Scientist: The target is a 2Fe-2S ferredoxin from Cytophagales, with this sequence: MPKITIKNLNNQEVDLYDPNKSVLQHLGEAYIDWMQACGGKGRCTTCAMVVHNGTQYLNVLTAAEEKFKNLGRLNSNQRLACQCVASGDIVISTPEKYQLPHVNYSDN

The starting minibinder is: GLERIRRRFRRRFRREIRRASERERRRVRREFENLLYERVREIMERRIREEARRNGEDMSEEELENLVDEETEDYYVLMIKYVQAPQ

Structure prediction before any mutation:
């Protein structure tokens, strides 16, 4: 079963059990708090994740992601968790800008 | 203004999260985050559309919506960190 490893949450692992659900949906169902100001609708960049490994397992950029990249609001090492489905293991982190104040992030 | 709104939201958030059971806290946070986002967006949209009108700018609805969404996101990120700070 593919999994998400979240580096800056102490390498916590989340199972990618449903190939039809987004990365953001998997995080939410695993009780991982993740910023999503627009509610995961692809209308904001707050659900961004830094992808350290496994980019080849993610779908191609969506129209929403292309728009934000063209606007300079999505970095080349970032994807929107609400726009991504993963078919293999990925390693991600929560960008510092979008870290929540009640969550204890790690430095790894 | 935004200063009064962020103080009011912080007080409301602290009251509601304190009253919530541990099991309910994630739902309370999510609902609160949605309310805060919509309130910030309402204010930003009003300000941005009025400024564009005042300056005689000829922006499409899509351009206005993108600007509103961008400004809303920027303010929301700052406000959520203030409102949800543990102390």
């Amino acid at each position: 079963m593919p999994k998400i490893t979240i580096k800056n949450l102490n390498n916590q692992e989340v199972d990618l059990y449903d190939p039809n659900k987004s990365v953001l949906q998997h995080l939410g169902e695993a009780y991982i708090d993740w910023m999503q100001a627009c509610g995961g609708k692809g209308r904001c960049t707050t659900c961004a994740m830094v992808v350290h490994n496994g980019t080849q397992y993610l779908n191609v950029l969506t129209a929403a992601e292309e728009k934000f990249k063209n606007l300079g609001r999505l970095n080349s090492n970032q994807r929107l968790a609400c726009q991504c489905v993963a078919s293999g293991d990925i390693v991600i982190s929560t960008p510092e800008k979008y870290q929540l104040p009640h969550v204890n992030y790690s430095d790894n | 203004g935004l200063e009064r709104i962020r103080r009011r939201f912080r007080r409301r958030f602290r009251r509601e999260i304190r009253r919530a059971s541990e099991r309910e806290r994630r739902r309370v946070r999510r609902e609160f985050e949605n309310l805060l986002y919509e309130r910030v967006r309402e204010i930003m949209e009003r300000r941005i559309r009025e400024e564009a009108r005042r300056n005689g700018e000829d922006m499409s609805e899509e351009e206005l919506e993108n600007l509103v969404d961008e400004e809303t996101e920027d303010y929301y990120v700052l406000m959520i960190k203030y409102v949800q700070a543990p102390q």

Colleague: All structures and outcomes here are computed predictions rather than measurements.

Scientist: Would you expect arginine 29 to methionine, with glutamate 73 to aspartate, to loosen the binder's hold?

Colleague: Yes, the predicted hold loosens greatly. In the binder's third helix, the shorter Asp73 keeps a salt bridge to target Arg73 and a hydrogen bond to Thr45, but no longer reaches Tyr98 or the Thr45 backbone, or packs along Cys44 to Thr46. Met29, in the second helix, loses the hydrogen bond to target His102.

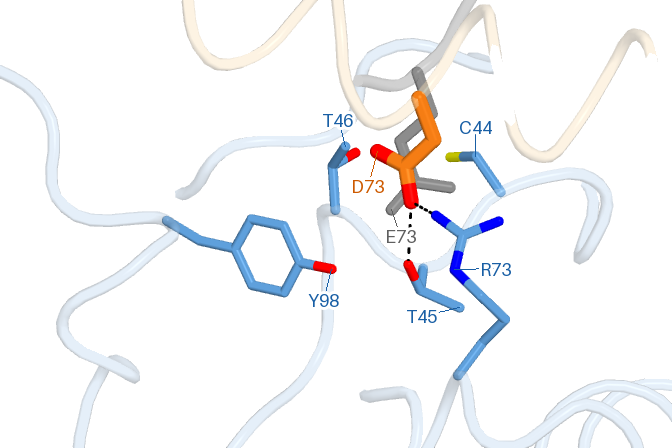
Glutamate 73 to aspartate near target Thr45, Arg73 and Tyr98, with the old side chain gray, the new one orange and target residues blue. The close-ups each come from a single predicted structure, whose polar contacts are dashed; some don't hold up in repeat predictions, and the text doesn't count them.

Scientist: Is arginine 29 to histidine, with aspartate 69 to asparagine, an improvement or a regression?

Colleague: Neither; predicted binding is on par. The binder gives up its hydrogen bond to target His102 and its salt bridge to Arg43. Both seem dispensable, which points to position 73 for the previous loss.

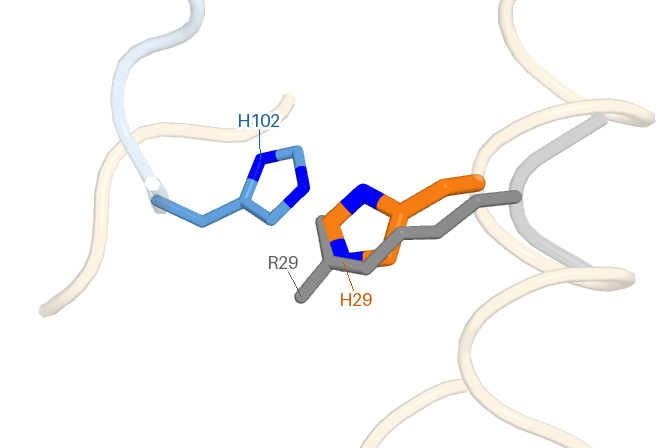
Arginine 29 to histidine beside target His102.

Scientist: What does arginine 41 to phenylalanine do to the complex?

Colleague: It strengthens it in the prediction. Arg41, in the binder's second helix, sits near the equally positive target Arg43. Phe41 makes no lasting contact, so the gain probably comes from relieving repulsion. This becomes the parent sequence.

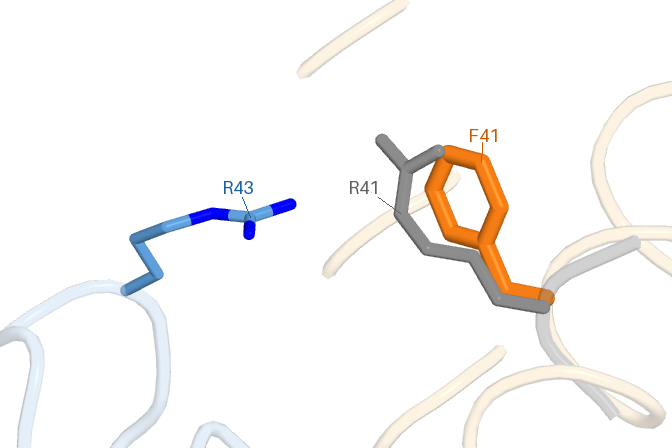
Arginine 41 to phenylalanine near target Arg43.

Scientist: How would isoleucine 80 to alanine, with glutamine 84 to histidine, change engagement?

Colleague: Modelled engagement weakens sharply. Late in the third helix, Ala80 loses isoleucine's light contact with target Met35 and Pro101. His84 rests against Pro101, while binder Pro86 leaves it. Either substitution could be responsible.

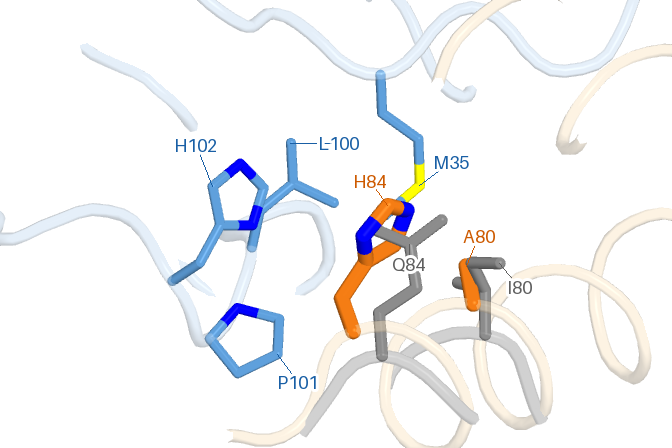
Glutamine 84 to histidine and isoleucine 80 to alanine, with target Met35, Pro101 and His102.

Scientist: What is the expected outcome of arginine 29 to phenylalanine, aspartate 74 to asparagine and valine 77 to alanine?

Colleague: Likely much impaired. Asn74 reduces a salt bridge with target Lys97 to a hydrogen bond, and the smaller Ala77 leaves Lys97, touching only Tyr98. Phe29 still lies against target His102, so I suspect the loosened grip around Lys97.

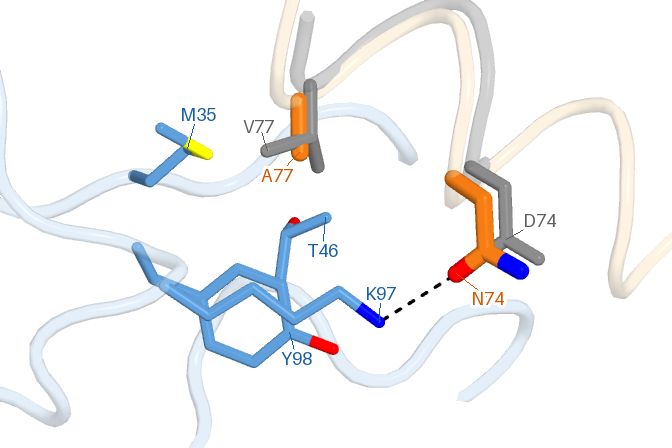
Valine 77 to alanine and aspartate 74 to asparagine, with target Lys97 and Tyr98.

Scientist: Would arginine 30 to leucine, with tyrosine 37 to arginine, loosen the hold?

Colleague: No, the predicted hold is about unchanged, and the parent stays. Arg37 extends tyrosine's contact with target Ala37 to Cys38 and Gly39, and hydrogen bonds to the Gln36 backbone. Leu30 loses a faint Gln36 contact, and other binder contacts with Lys97 and Met35 lapse, perhaps cancelling any gain.

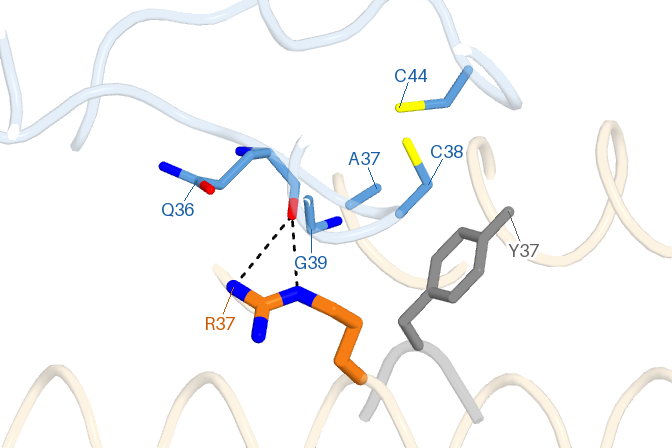
Tyrosine 37 to arginine beside target Gln36, Ala37, Cys38 and Gly39.

Scientist: Does alanine 85 to leucine improve on the parent sequence?

Colleague: It is a predicted regression. This residue in the binder's tail shifts from grazing target Pro101 to grazing His102, and binder Pro86 loses Pro101. The extra bulk may displace the tail.

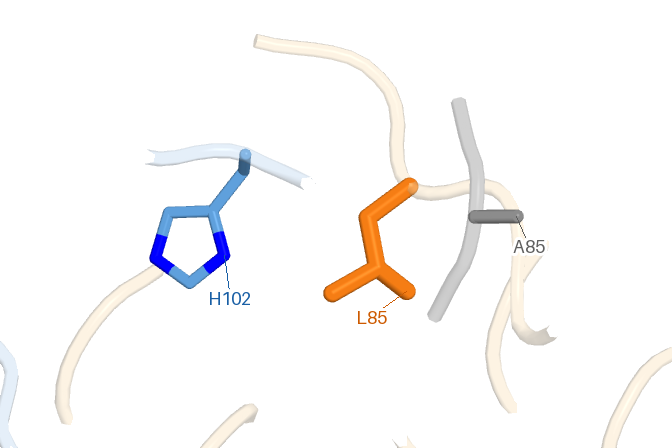
Alanine 85 to leucine near target His102, with the old binder laid onto the new pose.

Scientist: What do arginine 26 to isoleucine and lysine 81 to glycine do?

Colleague: They greatly weaken the modelled complex. Ile26 still lies against target Tyr31 but cannot keep the salt bridge to Asp33. Gly81 loses the hydrogen bond to the target's Lys97 backbone and may also destabilize the third helix. Their effects can't be separated.

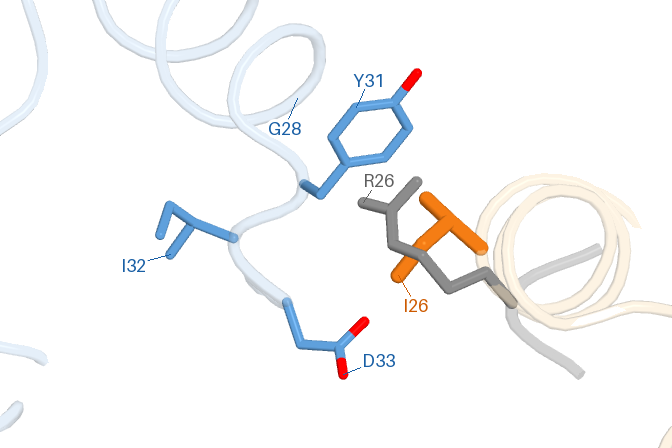
Arginine 26 to isoleucine beside target Tyr31 and Asp33.

Scientist: How would proline 86 to glutamine change engagement?

Colleague: Predicted engagement falls steeply. Binder Pro86 packs against target Pro101, whereas Gln86 finds no stable partner. The rigid ring probably both supplies a nonpolar contact and steadies the tail.

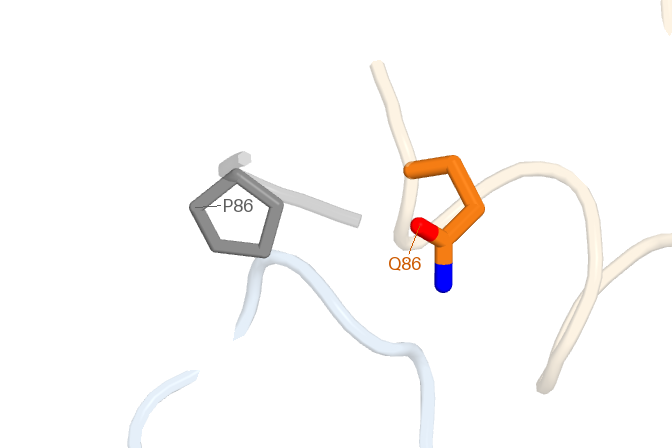
Proline 86 to glutamine, with the old binder laid onto the new pose and no target residue close enough to draw.

Scientist: What do you expect from arginine 26 to histidine, arginine 30 to asparagine and tyrosine 76 to phenylalanine?

Colleague: Likely improved binding. His26 keeps target Tyr31, adds Gly28 and replaces the Asp33 salt bridge with a hydrogen bond. Asn30 settles against target Gln36. Phe76, lacking the hydroxyl, adds target Thr46 to its contacts with Met35 and Ala37. Binder Glu33 also engages target Met35 and the Gln36 backbone. Credit can't be divided, and all three enter the parent sequence.

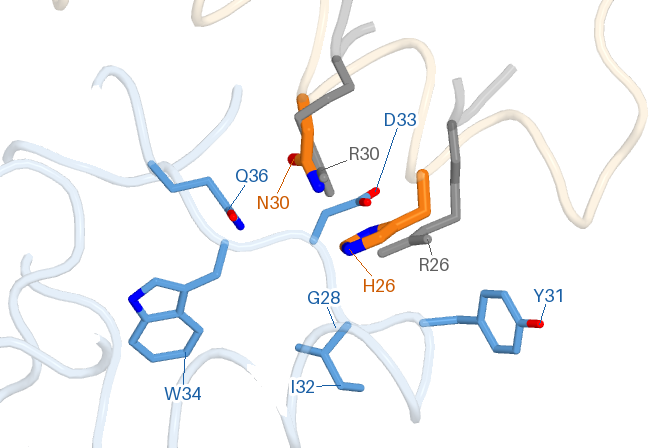
Arginine 26 to histidine and arginine 30 to asparagine, with target Gly28, Tyr31, Asp33 and Gln36.

Scientist: Would arginine 23 to lysine, glutamate 33 to phenylalanine and aspartate 69 to isoleucine loosen the hold?

Colleague: Yes, severely, the prediction says. Binder Phe33 trades target Met35 and the Gln36 backbone bond for Leu100. Ile69 meets target Phe68, and Lys23 still only brushes Tyr31. Hydrogen bonds to target Tyr98 and Lys97 also vanish, so new nonpolar contacts apparently don't repay the polar losses.

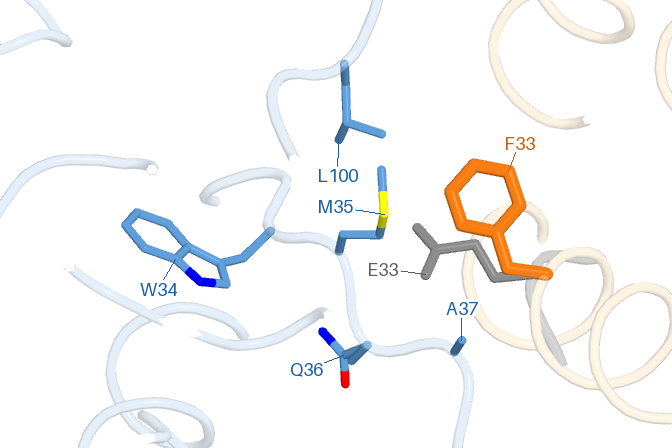
Glutamate 33 to phenylalanine among target Met35, Gln36 and Leu100.

Scientist: How do glutamate 16 to histidine, arginine 29 to tyrosine and glutamate 70 to glutamine compare with the parent?

Colleague: They are predicted to be on par, so none is kept. Position 16, in the first helix, has no steady target contact either way. Tyr29 stays against target His102 but loses arginine's polar links to it and Asp33. Gln70 preserves the packing on target Arg73.

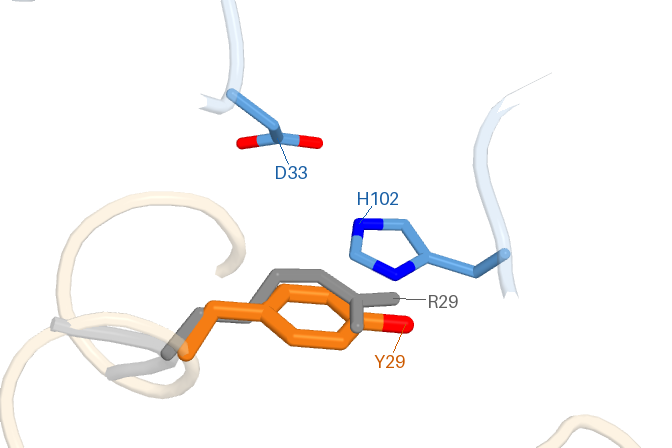
Arginine 29 to tyrosine near target Asp33 and His102.

Scientist: What do tyrosine 37 to histidine, aspartate 69 to glutamate and glutamate 73 to methionine do?

Colleague: They weaken the predicted complex. His37 keeps target Ala37, and Glu69 gains salt bridges to Arg43 and Lys67. Met73 fits along target Cys44 to Thr46 but loses the bonds to Thr45, Tyr98 and Arg73. Together with the aspartate result, this suggests position 73 needs both length and a carboxylate.

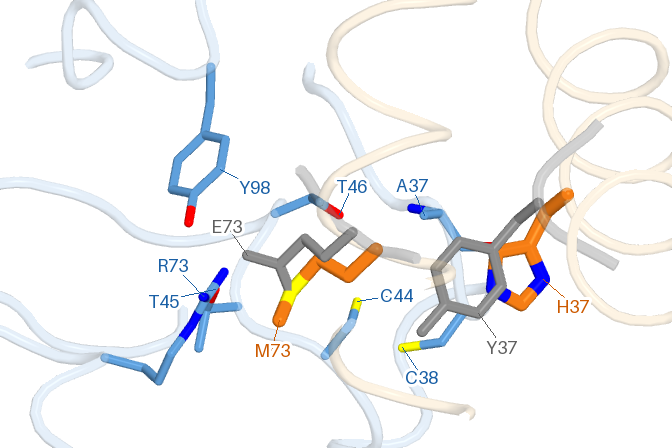
Glutamate 73 to methionine and tyrosine 37 to histidine, with target Ala37, Thr45, Arg73 and Tyr98.

Scientist: How would arginine 29 to tyrosine, phenylalanine 76 to histidine and proline 86 to leucine change engagement?

Colleague: Computed engagement weakens. The more polar His76 keeps target Ala37 but loses Met35 and Thr46, and Leu86 loses Pro101 and His102. Tyr29 was tolerated earlier, making those two the likelier causes.

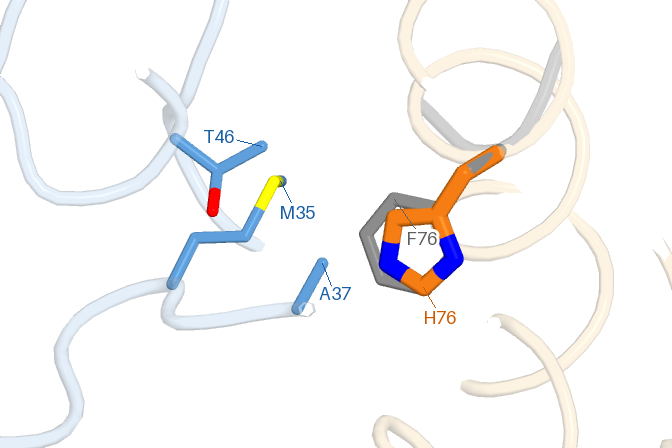
Phenylalanine 76 to histidine near target Met35, Ala37 and Thr46.

Scientist: What is the outlook for asparagine 30 to leucine with asparagine 34 to isoleucine?

Colleague: Binding is likely improved. In the second helix, Leu30 keeps the contact with target Gln36, while Ile34 exchanges a hydrogen bond to the Ala37 backbone for packing on Gly39. Nonpolar side chains may cover this loop better, and both favor a helix more than asparagine does. This candidate becomes the parent sequence.

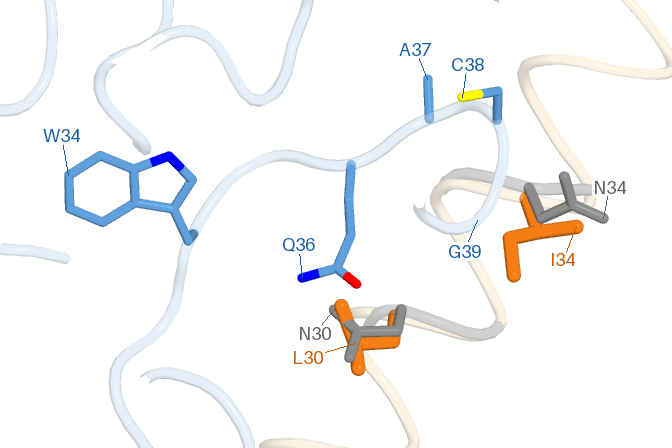
Asparagine 34 to isoleucine and asparagine 30 to leucine, with target Gln36, Ala37 and Gly39.

Scientist: Would glutamate 70 to leucine, with glutamine 84 to lysine, loosen the hold?

Colleague: Yes, the modelled hold loosens. Leu70 keeps target Arg73 and adds Phe68. Lys84 presses on target Pro101, which glutamine only skimmed, while binder Pro86 loses His102 and binder Glu33 loses a bond to the target's Ala37 backbone.

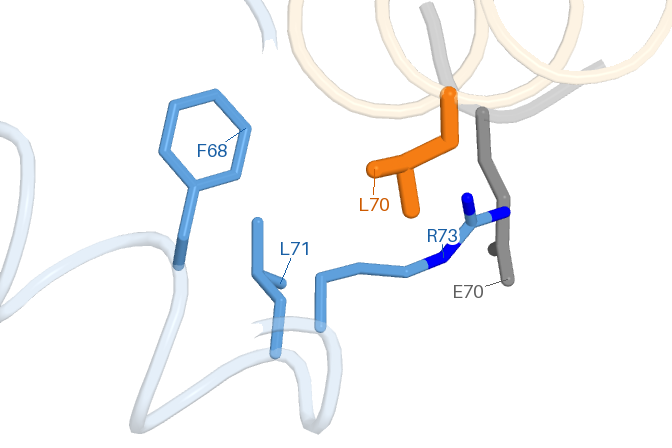
Glutamate 70 to leucine near target Phe68, Leu71 and Arg73.

Scientist: Is glutamate 22 to serine, with glutamate 70 to leucine, an improvement or a regression?

Colleague: Neither, by prediction, so the parent stands. Position 22 has no steady target contact before or after, and Leu70 again adds target Phe68. Leucine seems tolerated, which implicates Lys84 in the previous candidate.

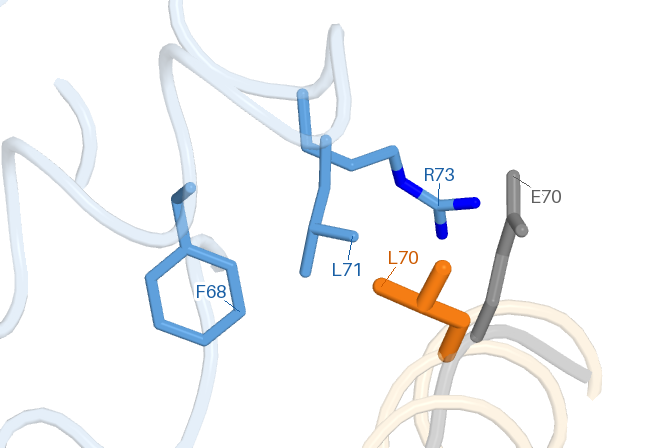
Glutamate 70 to leucine beside target Phe68 and Arg73.

Scientist: Which design is best overall?

Colleague: The one carrying His26, Leu30, Ile34, Phe41 and Phe76, predicted to bind far better than the start: GLERIRRRFRRRFRREIRRASERERHRVRLEFEILLYERVFEIMERRIREEARRNGEDMSEEELENLVDEETEDYFVLMIKYVQAPQ

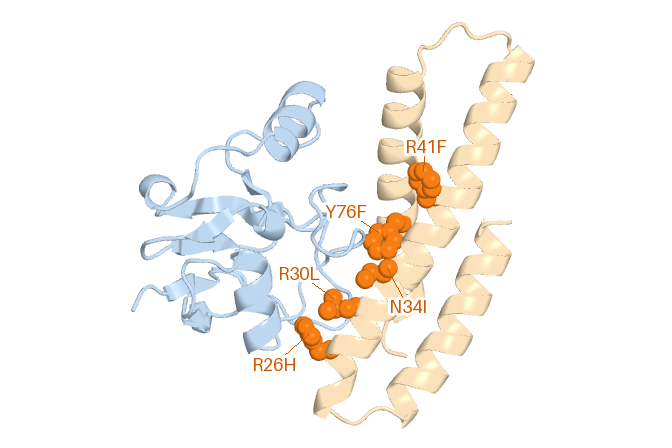
The final complex, target pale blue and binder pale orange, with side chains that differ from the start as orange spheres.

Scientist: So what does this target want from a binder?

Colleague: The predictions favor glutamate at binder position 73, reaching target Thr45, Tyr98 and Arg73, and proline at 86 against target Pro101. They favor nonpolar side chains at 30, 34 and 76 over the target's loop from Gln36 to Thr46, with Phe76 also covering Met35. Binder His26 and Glu33 supply hydrogen bonds to target Asp33 and the Gln36 backbone, while binder Asp74, Val77 and Lys81 hold target Lys97. Most of these preferences come from combined substitutions, so they are tentative. Binder positions 29 and 70 look more forgiving.

The predictions argue against a positive charge at binder position 41, near target Arg43, and against extra bulk at 85. They also disfavor, less certainly, shrinking binder residues 77, 80 or 81, or replacing Gln84 with histidine or lysine.